Q: The target is L-2-amino-thiazoline-4-carboxylic acid hydrolase, a bacterial protein. Target sequence: MKTLDEISKEELVDLENRCWMTHDGMWFYSCLKRFGIEEANRLNKSAIKGLAPFEVERTKKTVGFDKKTIETFADWRAYFSIATKLFIPSFMNVTFSFREPDVLHWEFEPNNCFAFKGMKRMGVIDRYECGVMYRVECWLDCFGVRYETRPKLDKCIMREGGLCSGDIQLLLAPGVAAHSGASG
Starting binder sequence: GMSDFDKELIAAALRILENSGNEEDVEEILFLVTMFGDDDDEDTKKVIKELEEKLKEFRRRKRR

Computed backbone of the complex, before any changes:
Amino acid sequence: MKTLDEISKEELVDLENRCWMTHDGMWFYSCLKRFGIEEANRLNKSAIKGLAPFEVERTKKTVGFDKKTIETFADWRAYFSIATKLFIPSFMNVTFSFREPDVLHWEFEPNNCFAFKGMKRMGVIDRYECGVMYRVECWLDCFGVRYETRPKLDKCIMREGGLCSGDIQLLLAPGVAAHSGASG
Amino acid sequence: GMSDFDKELIAAALRILENSGNEEDVEEILFLVTMFGDDDDEDTKKVIKELEEKLKEFRRRKRR
């Protein structure tokens, strides 16, 4: 039997995330069975949105992120690189990359998003509203960062062809006339 | 590769298969194994099939 000091940081983070996500999955299941997919979606998104400011502020304090907000893409890269190690461990099968000067790219392994697999099993994938990437958007919201997500998050992207990838473009640059998706 | 968590997930599913007296416990663990299990692992595939058969058994009993 190991002492706490003999358990690596990576093992502890993995343990905590696996316990948390198992609870999250079982809670979603209970809501789904009692109230149906539409209410389960609403409750899930409400919980994610409500948690995000605590996640961000607790993380900033813990890692010594001194800035009140994200001013540059480098600020976001510094923060998010740590946040993914803490809250989006490799067993979630998503990879993030930073596309200079202002894009966060995400990509899931084909057919291997945990939410896609679970909601497809339950027969609700066509009505499930994505919580997984919504959480990342909620983190950006907590920093007051404007962004555009492509494709837009709504229903599960993976349901049509088994692929889920996309870009979150941070709108940190001055001037909006040439690059905004608002005209489209 | 299979992590210690994957092994614990399979063990939890086996305990449900041995001990569960109700459909909801079986459906719930099947949901979790589907979400978090390694789709390429043969023990995971086997457990999923066993859970599916158990679930069918419960549903047949209700129809009687």
Nothing here has been measured in a laboratory: the structures are computed, and each effect is called from how a structure prediction model scores the interface. The first variant changes the binder's helix 2 with Glu27 to Gly and Glu28 to Met, and the loop after it with Asp39 to Trp. How does it fare?

A: It is disfavored by the calculation, so the starting design remains the parent sequence. There, binder Glu27 hydrogen-bonds to and packs on target Tyr29, touches Met122 and forms a salt bridge with Lys33; Gly27 keeps only a faint touch on Tyr29. Met28 still packs on Met26 and Tyr29, as Glu28 does. Trp39 lies against Lys117 but gives up Asp39's salt bridge with it. Losing negative charges that pair with target lysines is a likely cause, though the three edits cannot be separated.

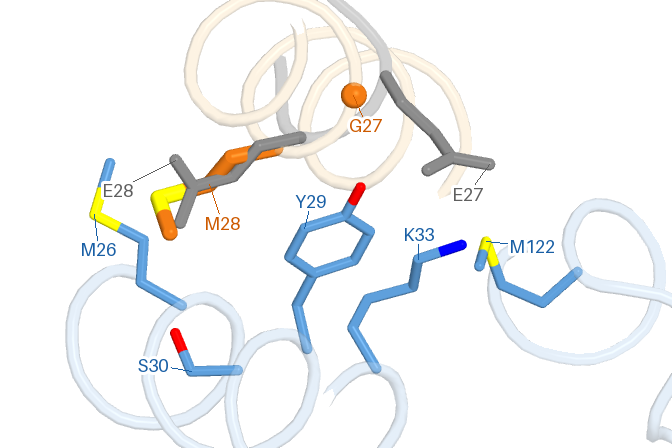
Glu27 to Gly and Glu28 to Met near target residues Met26, Tyr29, Lys33 and Met122, with the old side chains gray, the new ones orange and the target's residues blue. Only one of the repeated predictions is pictured each time, with dashes for its possible hydrogen bonds; a bond that most other predictions lack is treated as absent in the text.

Q: On the same parent sequence, what does a single edit in helix 2, Leu32 to Ala, do?

A: The modelled interface deteriorates, and the parent sequence stays. Leu32 packs on target Thr22 and Met26, whereas Ala32 only grazes Met26. Binder Phe31 picks up Met26 and Phe36 picks up Thr22, but Met35 loses its backbone hydrogen bond to Lys117. Ala is probably too small to cover this patch, and the neighbors' new contacts do not make up for it.

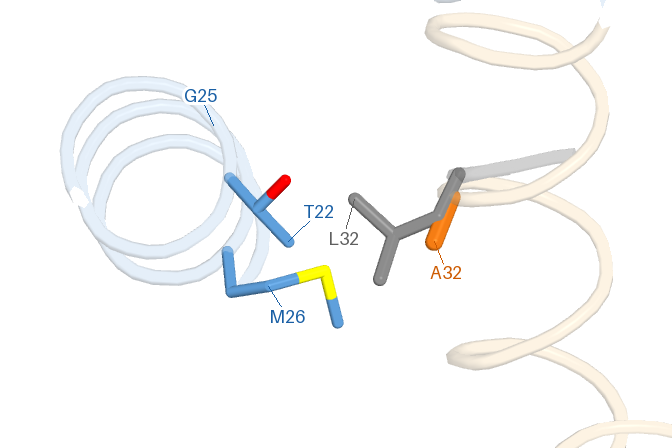
Leu32 to Ala beside target residues Thr22, Gly25 and Met26.

Q: Next, Phe5 to Gln in helix 1 is joined by Glu27 to Val and Met35 to Val in helix 2. Is that variant more or less likely to bind?

A: Far less likely, by the model, and it is dropped. The prediction no longer places the binder reliably, so new contacts cannot be read. In the parent sequence, Phe5 packs on target Arg18, Glu27 engages Tyr29, Lys33 and Met122, and Met35 packs on Phe114 and Gly118 while its backbone hydrogen-bonds to Lys117. Val27 has no charge to offer Lys33, which may contribute, but the blame cannot be divided.

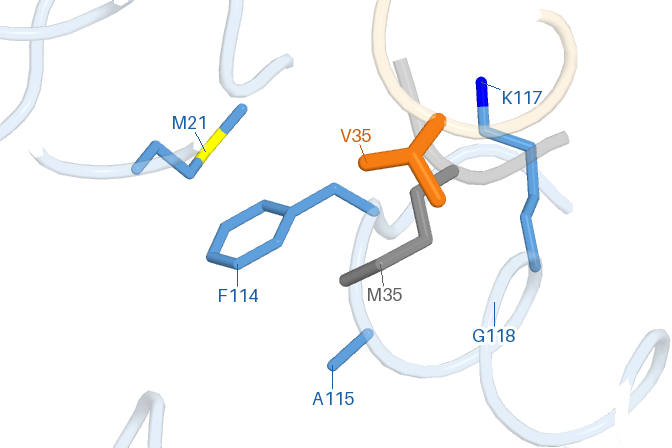
Met35 to Val near target residues Met21, Phe114, Ala115, Lys117 and Gly118.

Q: What about Phe5 to Trp in helix 1, with Thr34 to Ala and Phe36 to His in helix 2?

A: This variant underperforms the parent sequence in silico by a wide margin and is not kept. Trp5 still packs on target Arg18, and His36 still packs on Met21 and Phe114, just as the two Phe side chains do. The visible loss is at position 34: Thr34 hydrogen-bonds to Arg121, packs on Lys117 and makes a backbone hydrogen bond to Lys117, while Ala34 only packs on Arg121. Ala lacks the hydroxyl needed for the side-chain bond, a plausible but unisolated reason.

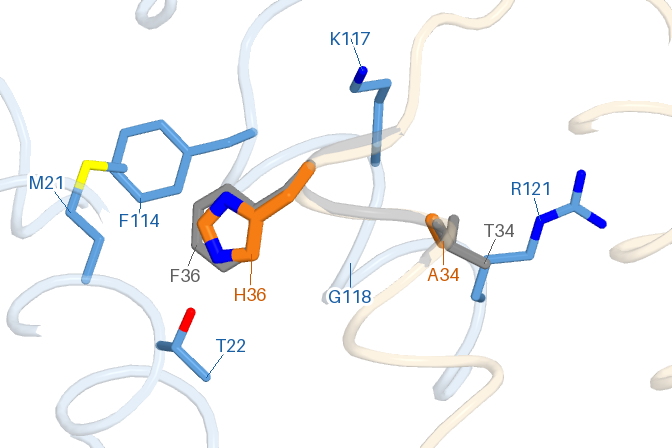
Thr34 to Ala and Phe36 to His near target residues Met21, Phe114, Lys117 and Arg121.

Q: And Phe31 to Ile and Met35 to Phe in helix 2, combined with Asp39 to Ser in the loop?

A: The calculation disfavors it, and the parent sequence is unchanged. Phe31 packs on target Gly25, Tyr29, Gly118, Met119 and Met122; Ile31 keeps only Tyr29 and Met122. Phe35 gains Ala115, Met119 and Met122 but loses the backbone hydrogen bond to Lys117. Ser39 swaps a salt bridge with Lys117 for a hydrogen bond. Nearby, binder Glu27 loses Lys33 and Met122, while Phe36 gains Thr22. The smaller Ile31, which has no aromatic ring, probably covers too little, but the edits came together.

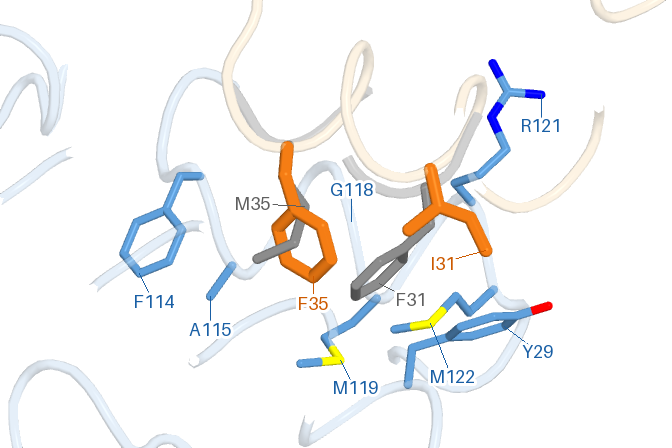
Phe31 to Ile and Met35 to Phe near target residues Tyr29, Phe114, Ala115, Met119 and Met122.

Q: Suppose Phe31 becomes Met in helix 2, while helix 3 takes Ile48 to Val and Glu52 to Leu. What follows?

A: The modelled interface deteriorates sharply, so this is not carried forward. Met31 holds target Tyr29, Gly118 and Met122 but loses Gly25 and Met119. Glu52 forms a salt bridge with Arg121 and packs on it; Leu52 merely grazes it. Position 48 makes the same marginal contact with Arg121 either way, and Glu27 loses Met122. Leaving Arg121 without its charged partner may be costly, though the variant does not isolate that edit.

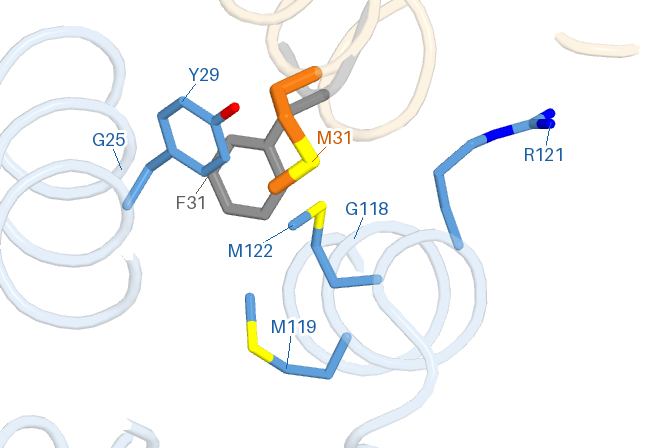
Phe31 to Met near target residues Gly25, Tyr29, Gly118, Met119 and Met122.

Q: Glu28 to Asp, alone in helix 2, keeps the charge and shortens the side chain. What is its effect?

A: It is less likely to bind, by the model, and the parent sequence holds. Asp28 still packs on target Met26 but no longer on Tyr29. It gains a salt bridge with Lys33, as does binder Glu24, while Glu27 loses its own salt bridge there, its hydrogen bond to Tyr29 and its contact with Met122. The shorter side chain seems a poorer fit beside Tyr29, and the new charge pairs do not compensate.

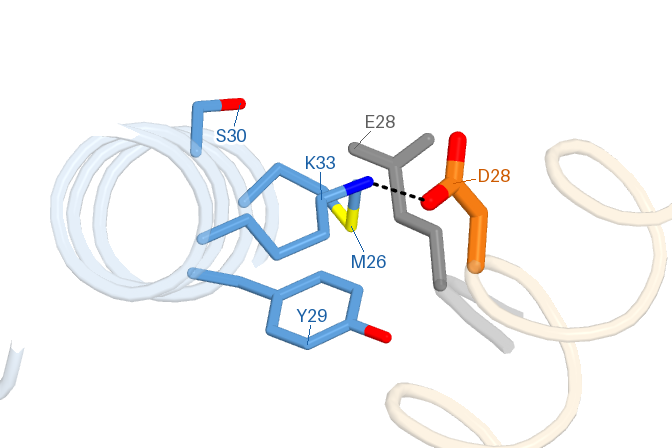
Glu28 to Asp near target residues Met26, Tyr29 and Lys33.

Q: Now a single edit in helix 1, Phe5 to Met. Does it help or hurt?

A: It outperforms the parent sequence in silico and becomes the new parent. Phe5 packs on target Arg18 alone; Met5 packs on both Arg18 and Phe91. Binder Asp4 and Glu8 also settle against Arg18, although Asp4 comes near target Asp14, a like charge. Glu27's contact with Met122 and Met35's backbone hydrogen bond to Lys117 disappear. Met's nonpolar side chain suits Phe91, which probably outweighs those losses.

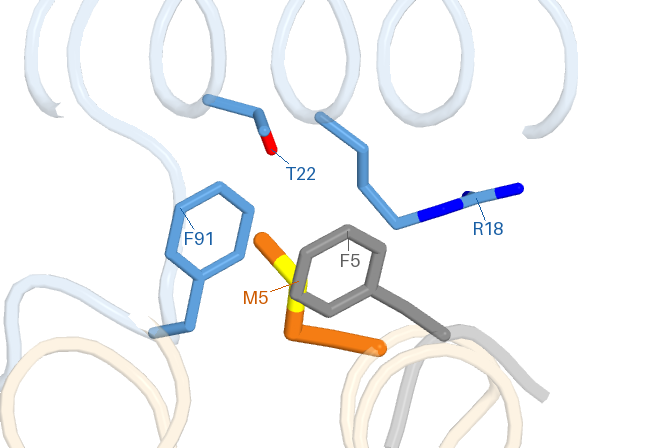
Phe5 to Met near target residues Arg18 and Phe91.

Q: With Met5 in place, three acidic residues become Lys: Asp4 in helix 1, Glu28 in helix 2 and Glu53 in helix 3. What changes?

A: Almost nothing overall: the calculation neither favors nor disfavors it, and the parent sequence stays. Lys4 loses steady contact with the target, Met5 loses Phe91, and Glu8 loses its packing and salt bridge with Arg18. Against that, Lys28 keeps Met26 and Tyr29, Glu24 gains Tyr29, Glu27 regains Met122, and Thr34 regains its backbone hydrogen bond to Lys117. Position 53 has no steady contact before or after. Gains and losses may simply cancel.

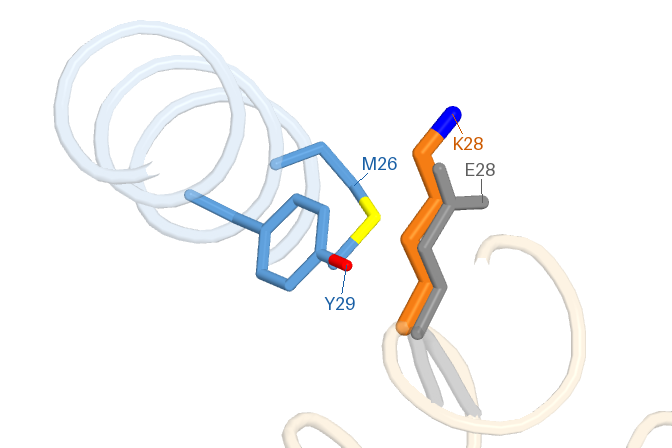
Glu28 to Lys near target residues Met26 and Tyr29.

Q: Two loop edits, Asn22 to Ser and Gly37 to Ala, come with Leu55 to Val in helix 3. How does that variant do?

A: Much worse than the parent sequence, by the model, so it is set aside. Gly37 makes a backbone hydrogen bond to target Lys117, and Ala37 leaves only a slight touch. Positions 22 and 55 have no steady contact in either version. Asp4 and Glu8 no longer pack on Arg18. These shifts do not clearly explain so large a drop.

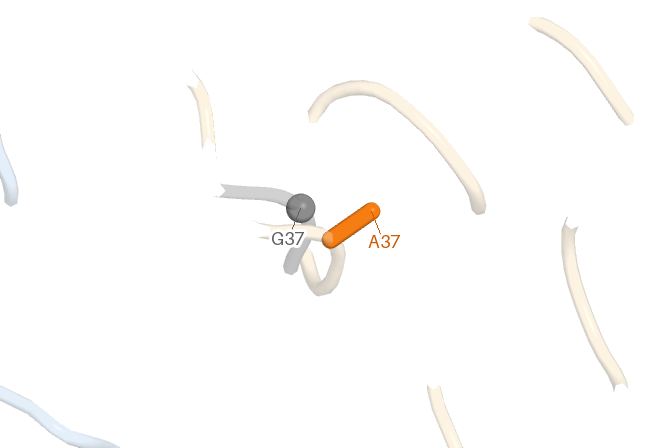
Gly37 to Ala, with no target residue close enough to be drawn.

Q: What does Asp4 to Lys do in helix 1 when it is the only edit?

A: It is disfavored by the calculation, and Asp4 remains in the parent sequence. Asp4 packs on target Arg18 despite sitting near Asp14; Lys4 has no steady contact. Met5 again loses Phe91, and Glu8 loses its packing and salt bridge with Arg18, while Met35 regains its backbone hydrogen bond to Lys117. The lost charge pair between Glu8 and Arg18 is the likeliest cost.

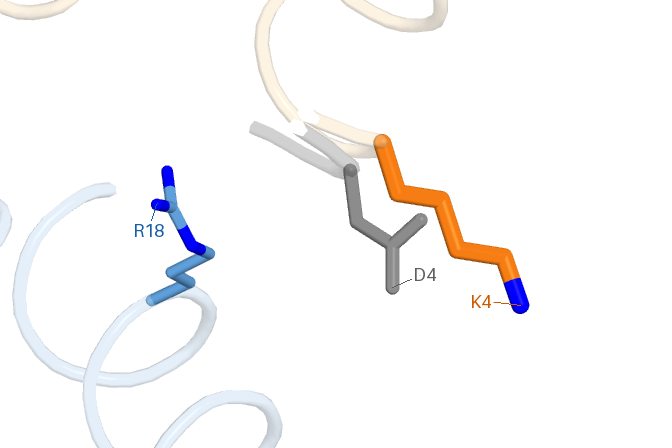
Asp4 to Lys near target residue Arg18.

Q: Keeping Asp4, consider Glu28 to Lys in helix 2, Gly37 to Ala in the loop and Glu53 to Lys in helix 3. Where does this land?

A: The modelled interface improves, and all three edits enter the parent sequence. Lys28 packs on target Met26 and Tyr29 just as Glu28 does. Ala37 gives up the backbone hydrogen bond to Lys117, and position 53 still has no steady contact. Elsewhere, Glu24 gains Tyr29 and Glu27 regains Met122. That fuller cover may account for the gain, but no single edit can claim it. Gly37 to Ala is evidently tolerable in this company.

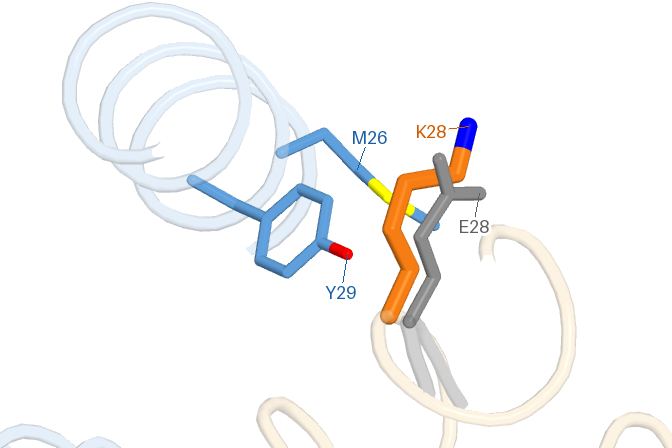
Glu28 to Lys near target residues Met26 and Tyr29.

Q: On that new parent, helix 1 takes Asp4 to Lys and Asp6 to Thr, and the C-terminal Arg64 becomes Gln. Better or worse?

A: Better: the calculation favors it, and all three edits are carried forward. This time Lys4 does pack on target Arg18, and Glu8 keeps its contacts there, unlike when Lys4 was tried alone. Neither Thr6 nor Gln64 has steady contact, nor did the residues they replace. Removing Asp4's negative charge from near Asp14 may help, but the contacts hardly change and leave the gain largely unexplained.

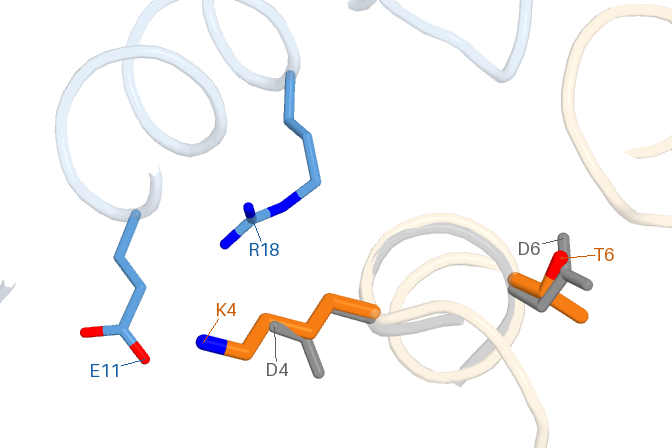
Asp4 to Lys and Asp6 to Thr near target residues Glu11 and Arg18.

Q: Next come Phe31 to Lys in helix 2, Asp39 to Leu in the loop and Glu52 to Tyr in helix 3. What is the verdict?

A: The variant is far less likely to bind, by the model, and the parent sequence stands. No reliable placement emerges, so its contacts are unknown. The parent's Phe31 packs on target Gly25, Tyr29, Gly118, Met119 and Met122, Asp39 pairs with Lys117, and Glu52 pairs with Arg121. A charged Lys is a poor substitute for an aromatic ring in such a contact, a probable but unseparated factor.

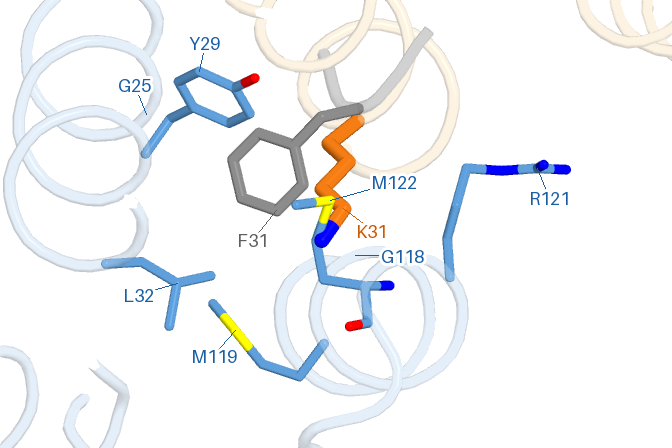
Phe31 to Lys, laid onto the earlier design's pose, near target residues Gly25, Tyr29, Gly118, Met119 and Met122.

Q: How about Glu24 to Pro and Met35 to Ile in helix 2, with Glu52 to Ile in helix 3?

A: It underperforms heavily in silico and is rejected. Again the model finds no dependable pose. What is at stake is Glu24's packing on target Tyr29, Met35's on Phe114 and Gly118, and Glu52's salt bridge with Arg121. Proline tends to disrupt helices, so Pro24 may disturb helix 2 itself, though the other edits could share the blame.

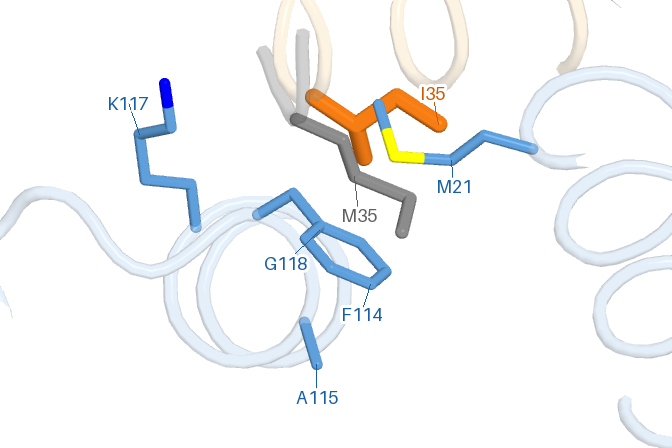
Met35 to Ile near target residues Met21, Phe114, Ala115, Lys117 and Gly118.

Q: And Lys4 to Asn in helix 1, with Leu30 to Arg and Met35 to Phe in helix 2?

A: The modelled interface deteriorates badly, leaving the parent sequence as it was. Asn4 still packs on target Arg18, and Phe35 adds Ala115 and Met119 to Phe114 and Gly118. But Leu30's packing on Arg121 shrinks to a light touch by Arg30 on Arg121 and Met122. Glu24 and Glu27 lose their packing on Tyr29, and Glu27 also loses Met122, while Leu32 gains Thr22. Placing Arg30 beside Arg121 sets like charges together, a plausible part of the problem.

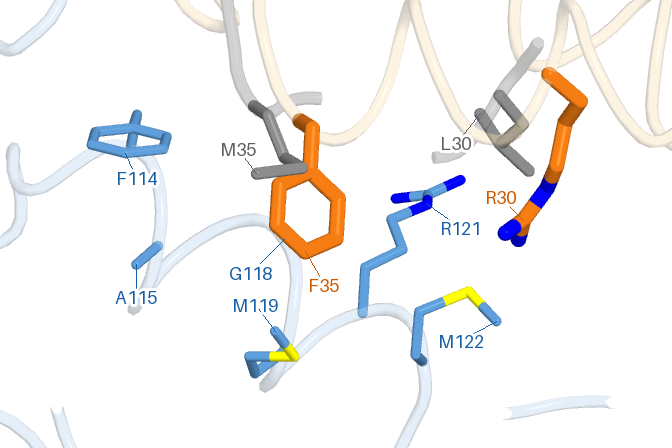
Leu30 to Arg and Met35 to Phe near target residues Phe114, Ala115, Met119, Arg121 and Met122.

Q: Finally, Glu8 to Gly, alone in helix 1?

A: This single edit is strongly disfavored by the calculation and is not adopted. Glu8 packs on target Arg18 and forms a salt bridge with it; Gly8 has no steady contact. Lys4 also leaves Arg18 and nears target Lys2, a like charge. Met5 trades Phe91 for Leu15, Phe36 loses Phe91, and Leu32 gains Thr22. Gly has no side chain with which to pair with Arg18, the most likely root of the loss.

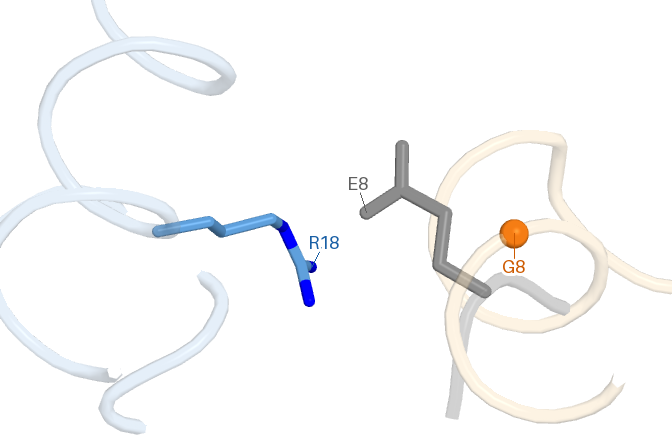
Glu8 to Gly near target residue Arg18.

Q: Which design comes out on top, then?

A: The parent sequence that holds Lys4, Met5, Thr6, Lys28, Ala37, Lys53 and Gln64. By the model it is far more likely to bind than the starting design, and its interface is predicted with confidence.
Final binder sequence: GMSKMTKELIAAALRILENSGNEEDVEKILFLVTMFADDDDEDTKKVIKELEKKLKEFRRRKRQ

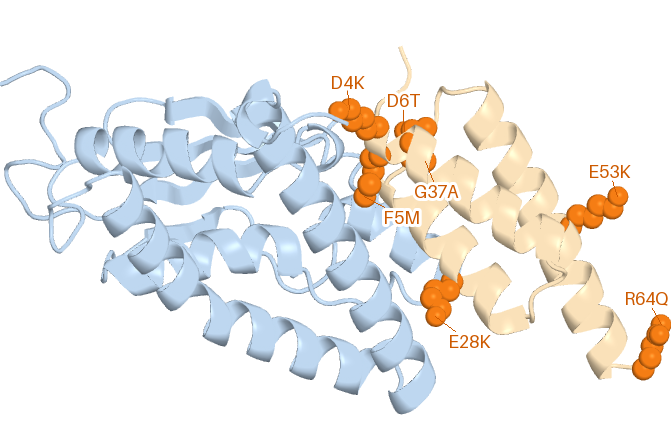
The whole final complex, with the target pale blue, the binder pale orange and the side chains that differ from the start shown as orange spheres.

Q: What does this target want from a binder?

A: The predictions favor a nonpolar center framed by charge pairs. In helix 2, Phe31 covers target Gly25, Tyr29, Gly118, Met119 and Met122; Ile, Met and Lys there all appear in losing variants, though never alone. Leu32 should stay larger than Ala, a lesson that rests on a single edit. Met35 sits against Phe114 and Gly118, and no variant with Val, Ile or Phe there succeeds, again only in combinations. In helix 1, Met5 suits Arg18 and Phe91 better than Phe does.

Around that center, acidic side chains answer the target's basic ones: Glu8 for Arg18, most clearly, then Glu27 for Lys33, Asp39 for Lys117 and Glu52 for Arg121. The last three were only replaced alongside other edits, so their individual worth is less certain. Thr34, which hydrogen-bonds to Arg121, carries the same doubt.

Position 28 seems to need length more than a negative charge: Asp alone loses, while Lys sits in a winning set. Lys4 depends on its context, failing alone but succeeding with Thr6 and Gln64 once Lys28, Ala37 and Lys53 are present. The predictions advise against removing Glu8's side chain or trimming Leu32, and, more tentatively, against proline within helix 2 or a positive charge beside Arg121.